An antibody Fv against the lytic amidase of Streptococcus pneumoniae

A glutamate on one loop of the lytic amidase of Streptococcus pneumoniae (N-acetylmuramoyl-L-alanine amidase) is the most distinctive residue of the site considered here, with both antibody chains converging on it. The sequence studied may represent just one domain of the enzyme. All structures here are models, and all effects on binding are predicted from their interfaces rather than measured.

Target sequence: MLADRWKKHTDGNWYYFDQSGEMATGWKKIADKWYYFDVEGAMQTGWVKYKDTWYYLDAKEGAMVSNAFIQSADGTGWYYLKLDGTLADKPEFTVEPDGLITVK

Starting Fv, heavy and light chains: VH: QVHLEESGGGLVKPGGSLRLSCVASGFTFSNYRMSWIRQAPGKGLEWLSYINQDGTTTSNADSMKGRFTISRDNARSSLYLQVHSLRVEDTAVYYCARFGDVDSESGIALEHWGQGTLVTVSS VL: QSALTQPPSASGTPGQRVTISCSGSSSNISSKNLHWYQQLPGTAPKLLIYSASSRASGVPDRFSGSRSGTSASLAISGLRSEDEADYYCAAFDGYEKTTVFGTGTKVTVL

This is the structural model for those sequences.
């Protein structure tokens, strides 16, 4: 019944069931995007700390953000999520005269 | 030390009501999901109800038929079960139990149990 | 409420191996949602095995759990008199937020 599909619960959270009908928990790659589910199977959004490393999951769709900036909650700054999805510590950037931003 | 202490049981007539309490200590109560379970004399365990960390999500066994209501007061580190329209078959020891940490693989298991409070429904 | 089916009793002599089955449906049993509880006479239940095969803190390694399909098993090796207790499997459904307990097995040490 619930195999290989997303389901929204009345608790407001999204859940995912694979083809065998097993509910996803932890990190799961679904249609080439990474998601994180808590121990009850609820899809997480926003900041998640996993094994002492921060990740950011899209606030609307829950997919892990990578190689992108996320604005701080107070709007004063930005966090960079690396290609592997992990929060960068002290990233370095170059801004070219044409406005191109490159990550070192 | 994690500790759960149930109270509020006792002898009650059929049709009566009770409010069972479970006072928690030794952990941050608001971080944990909770359940009530009962056990009639000489019988097995029967799950009754579940409540999430902030009380916004609850689930109840069909056998309760709306007669039992779970709630929590995080400021008082207390879990409650309001029981109404009691019947003789509701005679049981009532346990509160705490799930494991949400970040743990045991997080969907009932890791800690209280000692129980006895409810006897008799005319 | 759907119950997980267990034999009502099992017995063995000290040192023997005792196994307890737990049967459910495909929707009730997974490697992550199945747990075992031990209830010693006159006491509250305590968590014995979680996620089908992981031992709770302080549980000796002579207790082991396994799962295959819609069935799970608890094994007690090297049976001791203190293992005489009631044993319950249980499944927690994270989506429905429900728990189903097994019917319970009384283990007697002869």
């Amino acid at each position: 019944m619930l195999a290989d599909r997303w389901k929204k619960h009345t608790d407001g959270n999204w859940y995912y069931f694979d083809q065998s009908g097993e509910m996803a928990t932890g990190w799961k790659k679904i249609a080439d995007k990474w998601y994180y589910f808590d121990v009850e199977g609820a899809m997480q959004t926003g900041w998640v700390k996993y094994k002492d490393t921060w990740y950011y999951l899209d606030a609307k769709e829950g997919a892990m953000v990578s190689n992108a900036f996320i604005q701080s909650a107070d709007g004063t700054g930005w966090y960079y999520l690396k290609l592997d999805g992990t929060l960068a510590d002290k990233p370095e950037f170059t801004v070219e005269p044409d406005g191109l931003i490159t990550v070192k | 030390q994690v500790h759960l202490e149930e109270s509020g049981g006792g002898l009650v007539k059929p049709g009566g009501s009770l409010r069972l309490s479970c006072v928690a200590s030794g952990f941050t109560f608001s971080n944990y999901r909770m359940s009530w379970i009962r056990q009639a004399p000489g019988k097995g365990l029967e799950w009754l109800s579940y409540i999430n960390q902030d009380g916004t999500t609850t689930s109840n066994a069909d056998s309760m038929k709306g007669r039992f209501t779970i709630s929590r007061d995080n400021a008082r580190s207390s879990l409650y079960l309001q029981v109404h329209s009691l019947r003789v078959e509701d005679t049981a020891v009532y346990y509160c139990a705490r799930f494991g940490d949400v970040d743990s693989e045991s997080g969907i298991a009932l890791e800690h149990w209280g000692q129980g409070t006895l409810v006897t429904v008799s005319s | 409420q759907s119950a997980l089916t267990q034999p009502p009793s099992a017995s063995g002599t000290p040192g023997q191996r005792v196994t307890i089955s737990c049967s459910g449906s495909s929707s009730n049993i997974s490697s992550k949602n199945l747990h075992w509880y031990q209830q010693l006479p006159g006491t509250a239940p305590k968590l014995l095995i979680y996620s089908a095969s992981s031992r709770a803190s302080g549980v000796p390694d002579r207790f082991s759990g396994s799962r295959s399909g819609t069935s799970a098993s608890l094994a007690i090796s090297g049976l001791r008199s203190e293992d005489e207790a009631d044993y319950y499997c249980a499944a927690f459904d994270g989506y429905e937020k429900t728990t189903v307990f097994g019917t319970g097995t009384k283990v007697t040490v002869l």

Numbering is sequential along each chain and follows no antibody scheme. The glutamate is target Glu40, and in the starting model it meets heavy-chain Arg33, Tyr50 and Ile108 and light-chain Phe92 and Lys97. The site also includes target Asp11 and Val39 in loops, and a strand surface formed by target Lys7, His9, Tyr15 and Phe17. Each design adds one mutation to the running best, initially the starting Fv, and is compared with it.

1. Heavy-chain R33H, in CDR-H1, is predicted to be damaging. The original arginine packs against target Glu40 and forms a salt bridge with it, whereas the histidine design cannot be placed on the target with confidence. Histidine is shorter and mostly uncharged at neutral pH, so it probably lacks both the reach and the charge for this pairing. Arg33 stays.

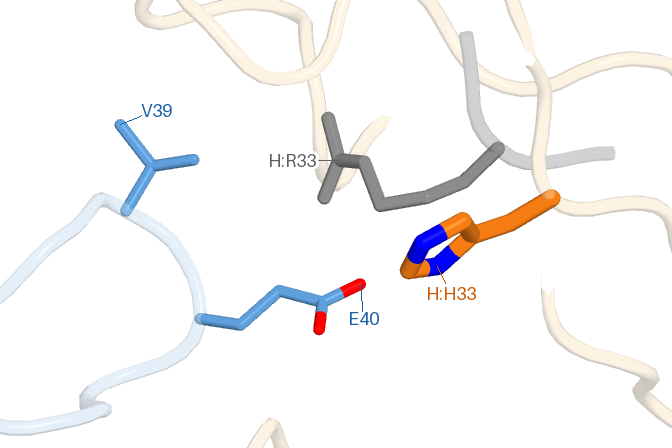
Heavy-chain R33H beside target Val39 and Glu40, with the old side chain in gray, the new one in orange and target residues in blue, as in all close-ups. The close-ups each come from a single predicted structure, whose polar contacts are dashed; a bond that most other predictions lack is treated as absent in the text.

2. With light-chain F92H, in CDR-L3, computed binding goes up sharply. Phenylalanine only packs against target Glu40, while histidine forms a hydrogen bond with it. Elsewhere, heavy-chain Val102 begins to pack against target Asp38. The likely benefit is that a flat ring remains in place but now carries a nitrogen able to donate to a carboxylate, which is costly to surround with nonpolar groups. This design becomes the running best.

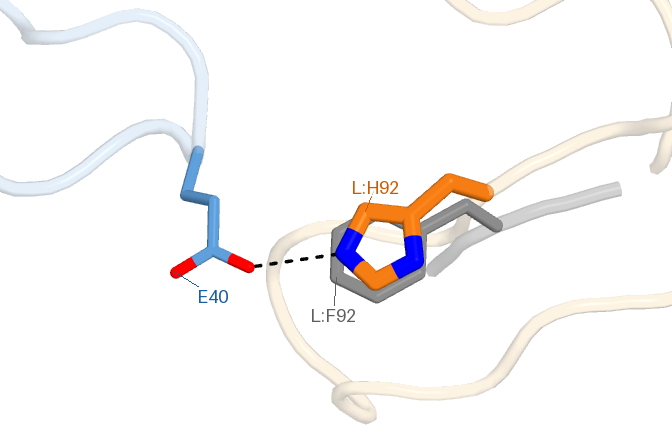
Light-chain F92H and target Glu40.

3. Light-chain Y95L, also in CDR-L3, is predicted to be severely damaging. The tyrosine lies across target Lys7, His9, Tyr15 and Phe17, and makes a backbone hydrogen bond to His9. Leucine keeps that bond and the packing on His9 and Tyr15, but loses Lys7 and Phe17. Light-chain His92 and Lys97 gain packing on target Glu40, while heavy-chain Thr57 leaves target Asp11 and heavy-chain Val102 leaves target Asp38. A smaller, branched side chain apparently cannot cover this broad, largely aromatic patch, and the tyrosine is retained.

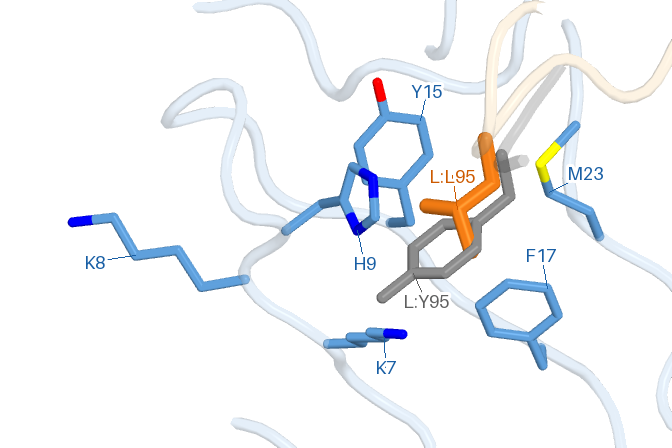
Light-chain Y95L with target Lys7, Lys8, His9, Tyr15, Phe17 and Met23.

4. Computed binding falls steeply with light-chain G94D. This CDR-L3 glycine only grazes target Tyr15, Met23 and Glu40, and the aspartate design has no reliable bound arrangement. The mutation plausibly crowds a tight space and brings a negative charge close to Glu40; the loop may also need a backbone shape that glycine adopts most easily. A residue with little contact is therefore not necessarily free to change. The mutation is discarded.

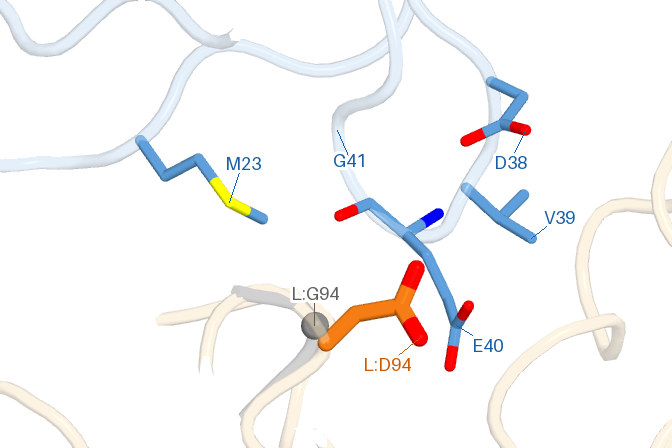
Light-chain G94D, laid onto the earlier design's pose, with target Met23, Asp38, Val39, Glu40 and Gly41.

5. Light-chain Y95H is predicted to be highly damaging. In place of the tyrosine's packing on target Lys7, His9, Tyr15 and Phe17, the model offers no dependable placement of the antibody. Histidine is aromatic, but smaller and more polar than tyrosine. Taken with the leucine result, this suggests that neither a ring nor hydrophobicity is enough by itself, and that the patch prefers a large aromatic surface. Tyr95 remains.

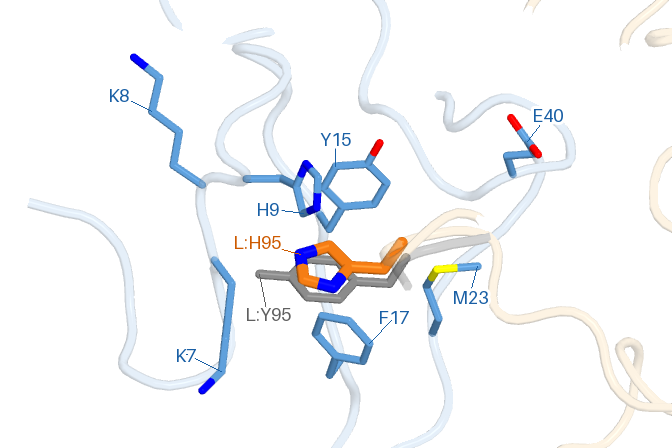
Light-chain Y95H with target Lys7, Lys8, His9, Tyr15, Phe17, Met23 and Glu40.

6. Heavy-chain S104L, in CDR-H3, is predicted to be advantageous. Serine and leucine alike make only marginal contact with target Val39, so the residue's own contacts do not explain the gain. The differences lie elsewhere: heavy-chain Val102 now packs against Val39 and forms a backbone-to-backbone hydrogen bond with it, and light-chain His92 adds packing to its hydrogen bond with target Glu40. Leucine may act indirectly, by favoring a CDR-H3 shape that sits more closely against the target loop. This design, carrying both F92H and S104L, is the new running best.

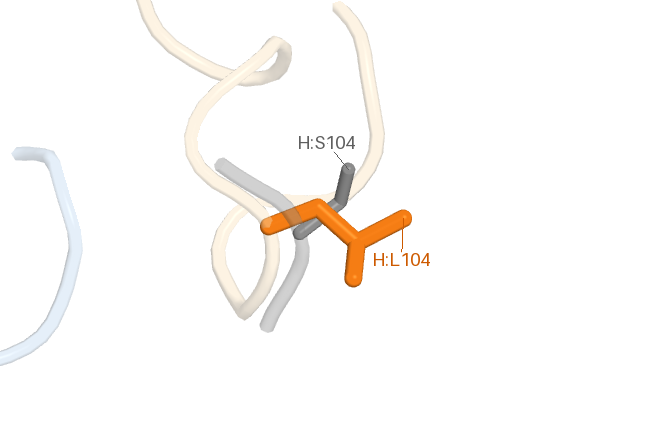
Heavy-chain S104L, with no target residue near enough to be drawn.

7. Heavy-chain D103E is predicted to be tolerated, with about the same computed binding. The CDR-H3 aspartate brushes target Tyr36 and Asp38, and the glutamate brushes only Tyr36. The mutation preserves the charge and lengthens a side chain at the margin of the interface, which probably accounts for its neutrality. It is not carried forward.

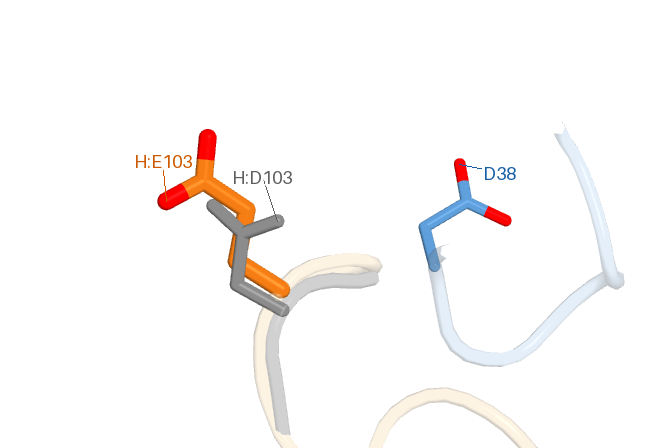
Heavy-chain D103E near target Asp38.

8. With heavy-chain R33F, computed binding goes down a long way. The arginine's salt bridge and packing with target Glu40 give way to a model in which the antibody's position is uncertain. Phenylalanine offers bulk, but neither a positive charge nor a hydrogen-bond donor. As with histidine at this position, a rigid ring seems a poor substitute for a long, charged side chain facing a carboxylate. The running best keeps its arginine.

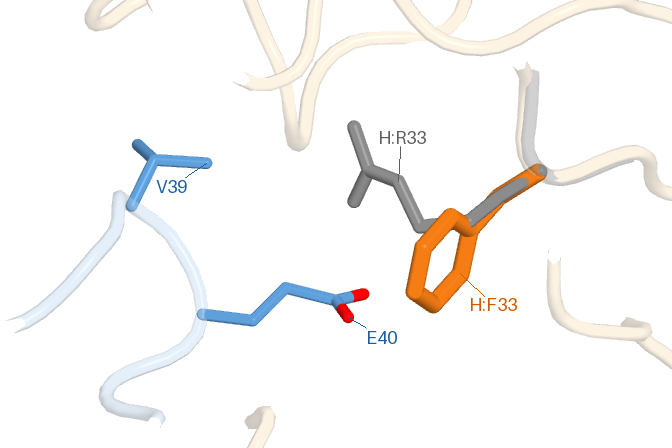
Heavy-chain R33F, superimposed on the earlier design's pose, with target Val39 and Glu40.

9. Light-chain K32N, in CDR-L1, leaves computed binding essentially unchanged. The lysine scarcely reaches target Thr25, whereas the asparagine forms a hydrogen bond with it. An amide suits a threonine partner, but a bond at the rim of an interface may do little more than replace one to water. A new contact thus need not bring a predicted gain, and the running best stays as it is.

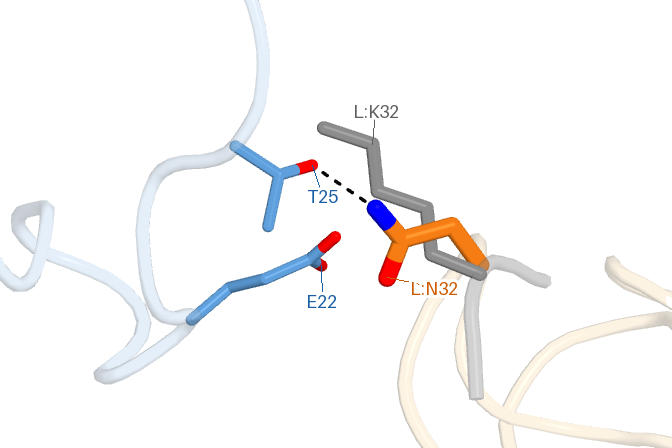
Light-chain K32N with target Glu22 and Thr25.

10. Heavy-chain R33K is predicted to be damaging. Lysine preserves both the salt bridge and the packing with target Glu40, so charge alone does not account for the preference. Heavy-chain Val102 loses its packing and backbone hydrogen bond with target Val39, although heavy-chain Ile108 gains packing on Glu40 and light-chain Lys97 on target His9. Arginine's broad, planar guanidinium group may hold the glutamate in a geometry that also suits CDR-H3, something lysine, histidine and phenylalanine would each struggle to reproduce. Arg33 is again retained.

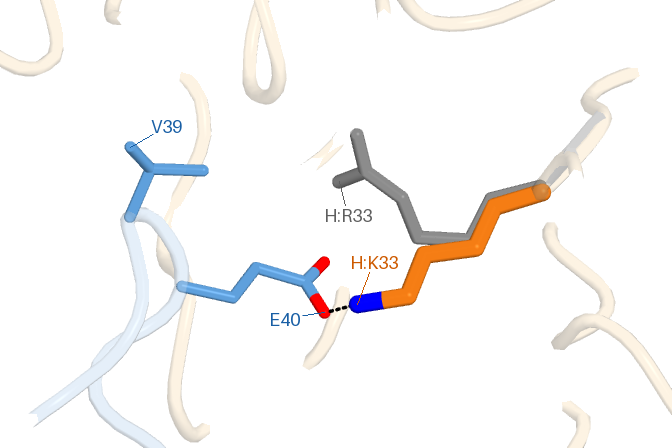
Heavy-chain R33K next to target Val39 and Glu40.

11. For light-chain K97N, in CDR-L3, the prediction is severe damage. The lysine forms salt bridges with target Asp11 and Glu40 and a hydrogen bond with target Tyr15, linking separate parts of the site. With asparagine, no convincing bound structure emerges. A short, neutral amide presumably can neither reach the same partners nor offset the charge of the neighboring acids. The lysine stays.

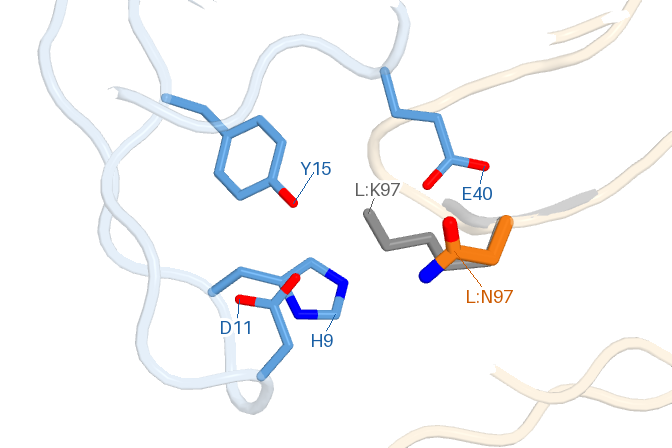
Light-chain K97N, placed on the earlier design's pose, with target His9, Asp11, Tyr15 and Glu40.

12. Computed binding goes down with heavy-chain T57E, in CDR-H2. Threonine packs against target Asp11; glutamate keeps this contact, adds packing on target His9 and forms a hydrogen bond with target Thr10. Heavy-chain Ile108 also gains packing on target Glu40, and light-chain Lys97 on His9. These added contacts do not explain the decline. A likely cause is the placement of a negative charge beside Asp11, at a cost that outweighs them. The mutation is not kept.

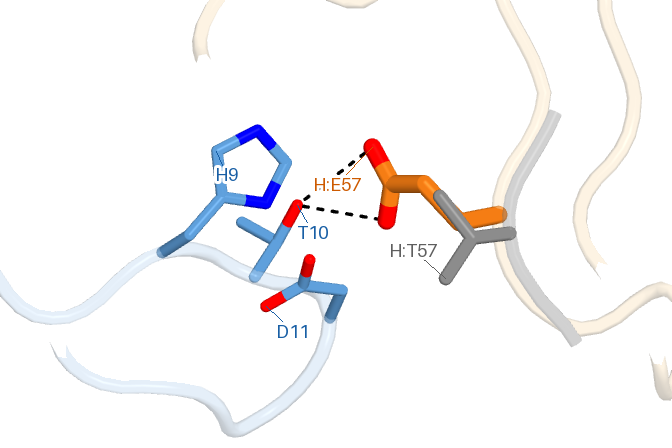
Heavy-chain T57E with target His9, Thr10 and Asp11.

13. Heavy-chain T57P is predicted to be strongly damaging. The threonine's packing on target Asp11 disappears, and proline finds no consistent partner. Heavy-chain Val102 also loses its packing on target Asp38 and Val39 and its backbone bond to Val39. New packing appears between heavy-chain Ile108 and target Glu40, light-chain Ser30 and target Glu22, and light-chain Lys97 and target His9. Such scattered changes suggest that proline, which restricts the backbone and lacks an amide hydrogen, alters CDR-H2 and shifts how the whole Fv sits. Thr57 is retained.

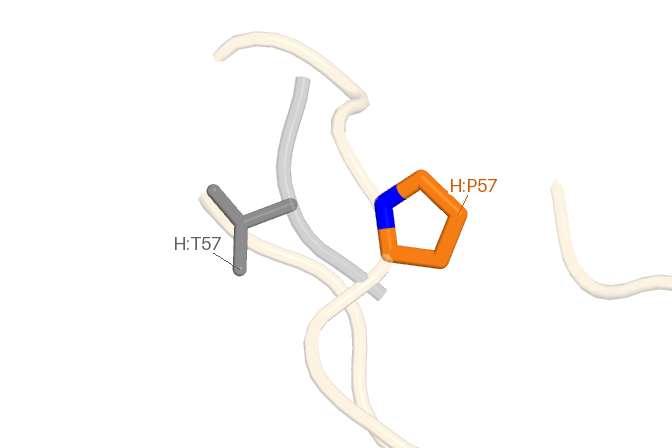
Heavy-chain T57P, with the old binder laid onto the new pose and no target residue close enough to be drawn.

14. A large drop in computed binding follows heavy-chain Y50N, in CDR-H2. The tyrosine both packs against target Glu40 and forms a hydrogen bond with it, while asparagine maintains no contact with the target. Light-chain Lys97 gains packing on target His9, evidently without compensating. Asparagine can donate hydrogen bonds, but is probably too short to deliver one here, and it has no ring to enclose the glutamate. The running best keeps Tyr50.

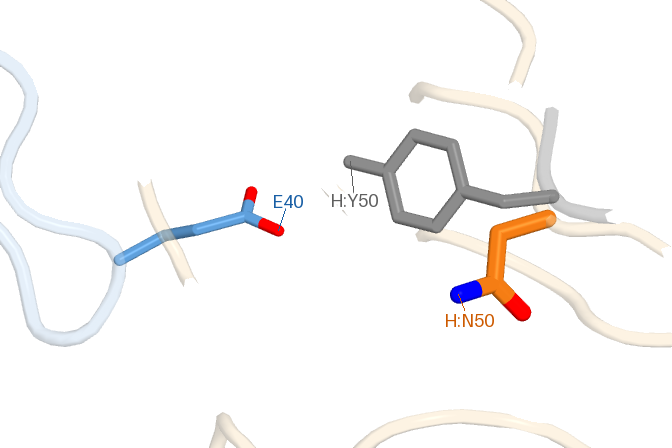
Heavy-chain Y50N and target Glu40.

15. Heavy-chain V102I, in CDR-H3, is predicted to be tolerated, with no clear gain or loss. Isoleucine packs against target Asp38 and Val39 as valine does. The backbone hydrogen bond to Val39 is absent, while heavy-chain Ile108 gains packing on target Glu40. The position seems to accept either branched hydrophobic residue, and that particular bond appears dispensable when the packing survives. The mutation is not adopted.

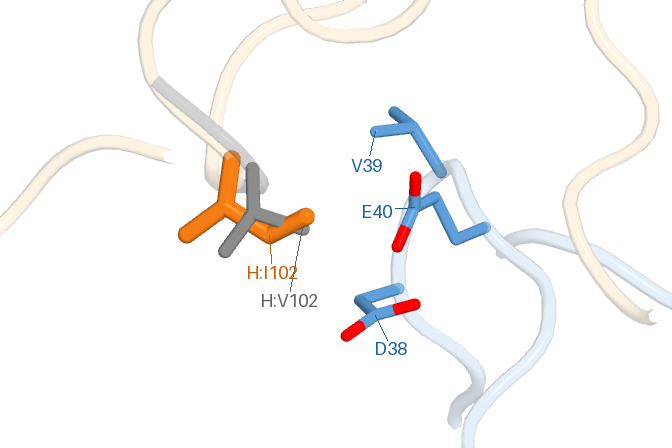
Heavy-chain V102I with target Asp38, Val39 and Glu40.

The best design overall is design 6, which combines light-chain F92H with heavy-chain S104L. Its computed binding is far above that of the starting Fv, although its interface is modelled with only moderate confidence.

Final Fv: VH: QVHLEESGGGLVKPGGSLRLSCVASGFTFSNYRMSWIRQAPGKGLEWLSYINQDGTTTSNADSMKGRFTISRDNARSSLYLQVHSLRVEDTAVYYCARFGDVDLESGIALEHWGQGTLVTVSS VL: QSALTQPPSASGTPGQRVTISCSGSSSNISSKNLHWYQQLPGTAPKLLIYSASSRASGVPDRFSGSRSGTSASLAISGLRSEDEADYYCAAHDGYEKTTVFGTGTKVTVL

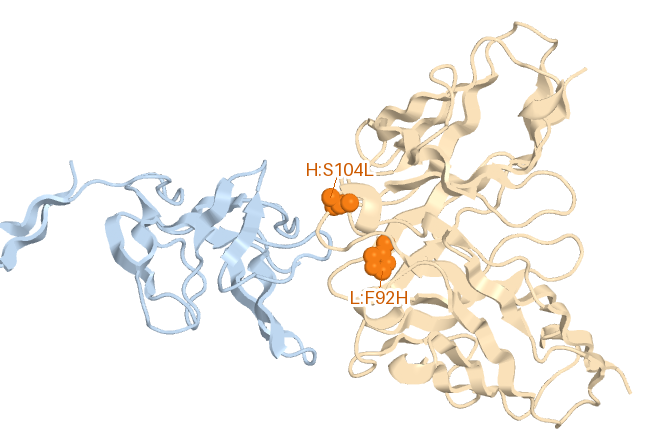
The whole final complex, with the target in pale blue, the antibody in pale orange and the side chains that differ from the start as orange spheres.

For this target, the predictions favor above all a ring of positive charges and hydrogen-bond donors around Glu40. This calls for arginine at heavy-chain 33, tyrosine at heavy-chain 50, histidine rather than phenylalanine at light-chain 92, and lysine at light-chain 97, which also engages target Asp11 and Tyr15. The target's strand surface is best served by the large aromatic ring of light-chain Tyr95. Along target Asp38 and Val39, the models accept valine or isoleucine at heavy-chain 102, with heavy-chain Ile108 packing nearby, and they prefer leucine to serine at heavy-chain 104, probably for an indirect reason.

The predictions disfavor shortening or neutralizing the side chains that reach Glu40, and even the exchange of heavy-chain Arg33 for lysine. They also argue against smaller residues at light-chain 95, acidic residues near the target's own acids at light-chain 94 and heavy-chain 57, and proline at heavy-chain 57, leaving glycine and threonine as the preferred residues at those two positions. Light-chain 32 and heavy-chain 103, at the periphery, accept the mutations tried but show no computed benefit from them.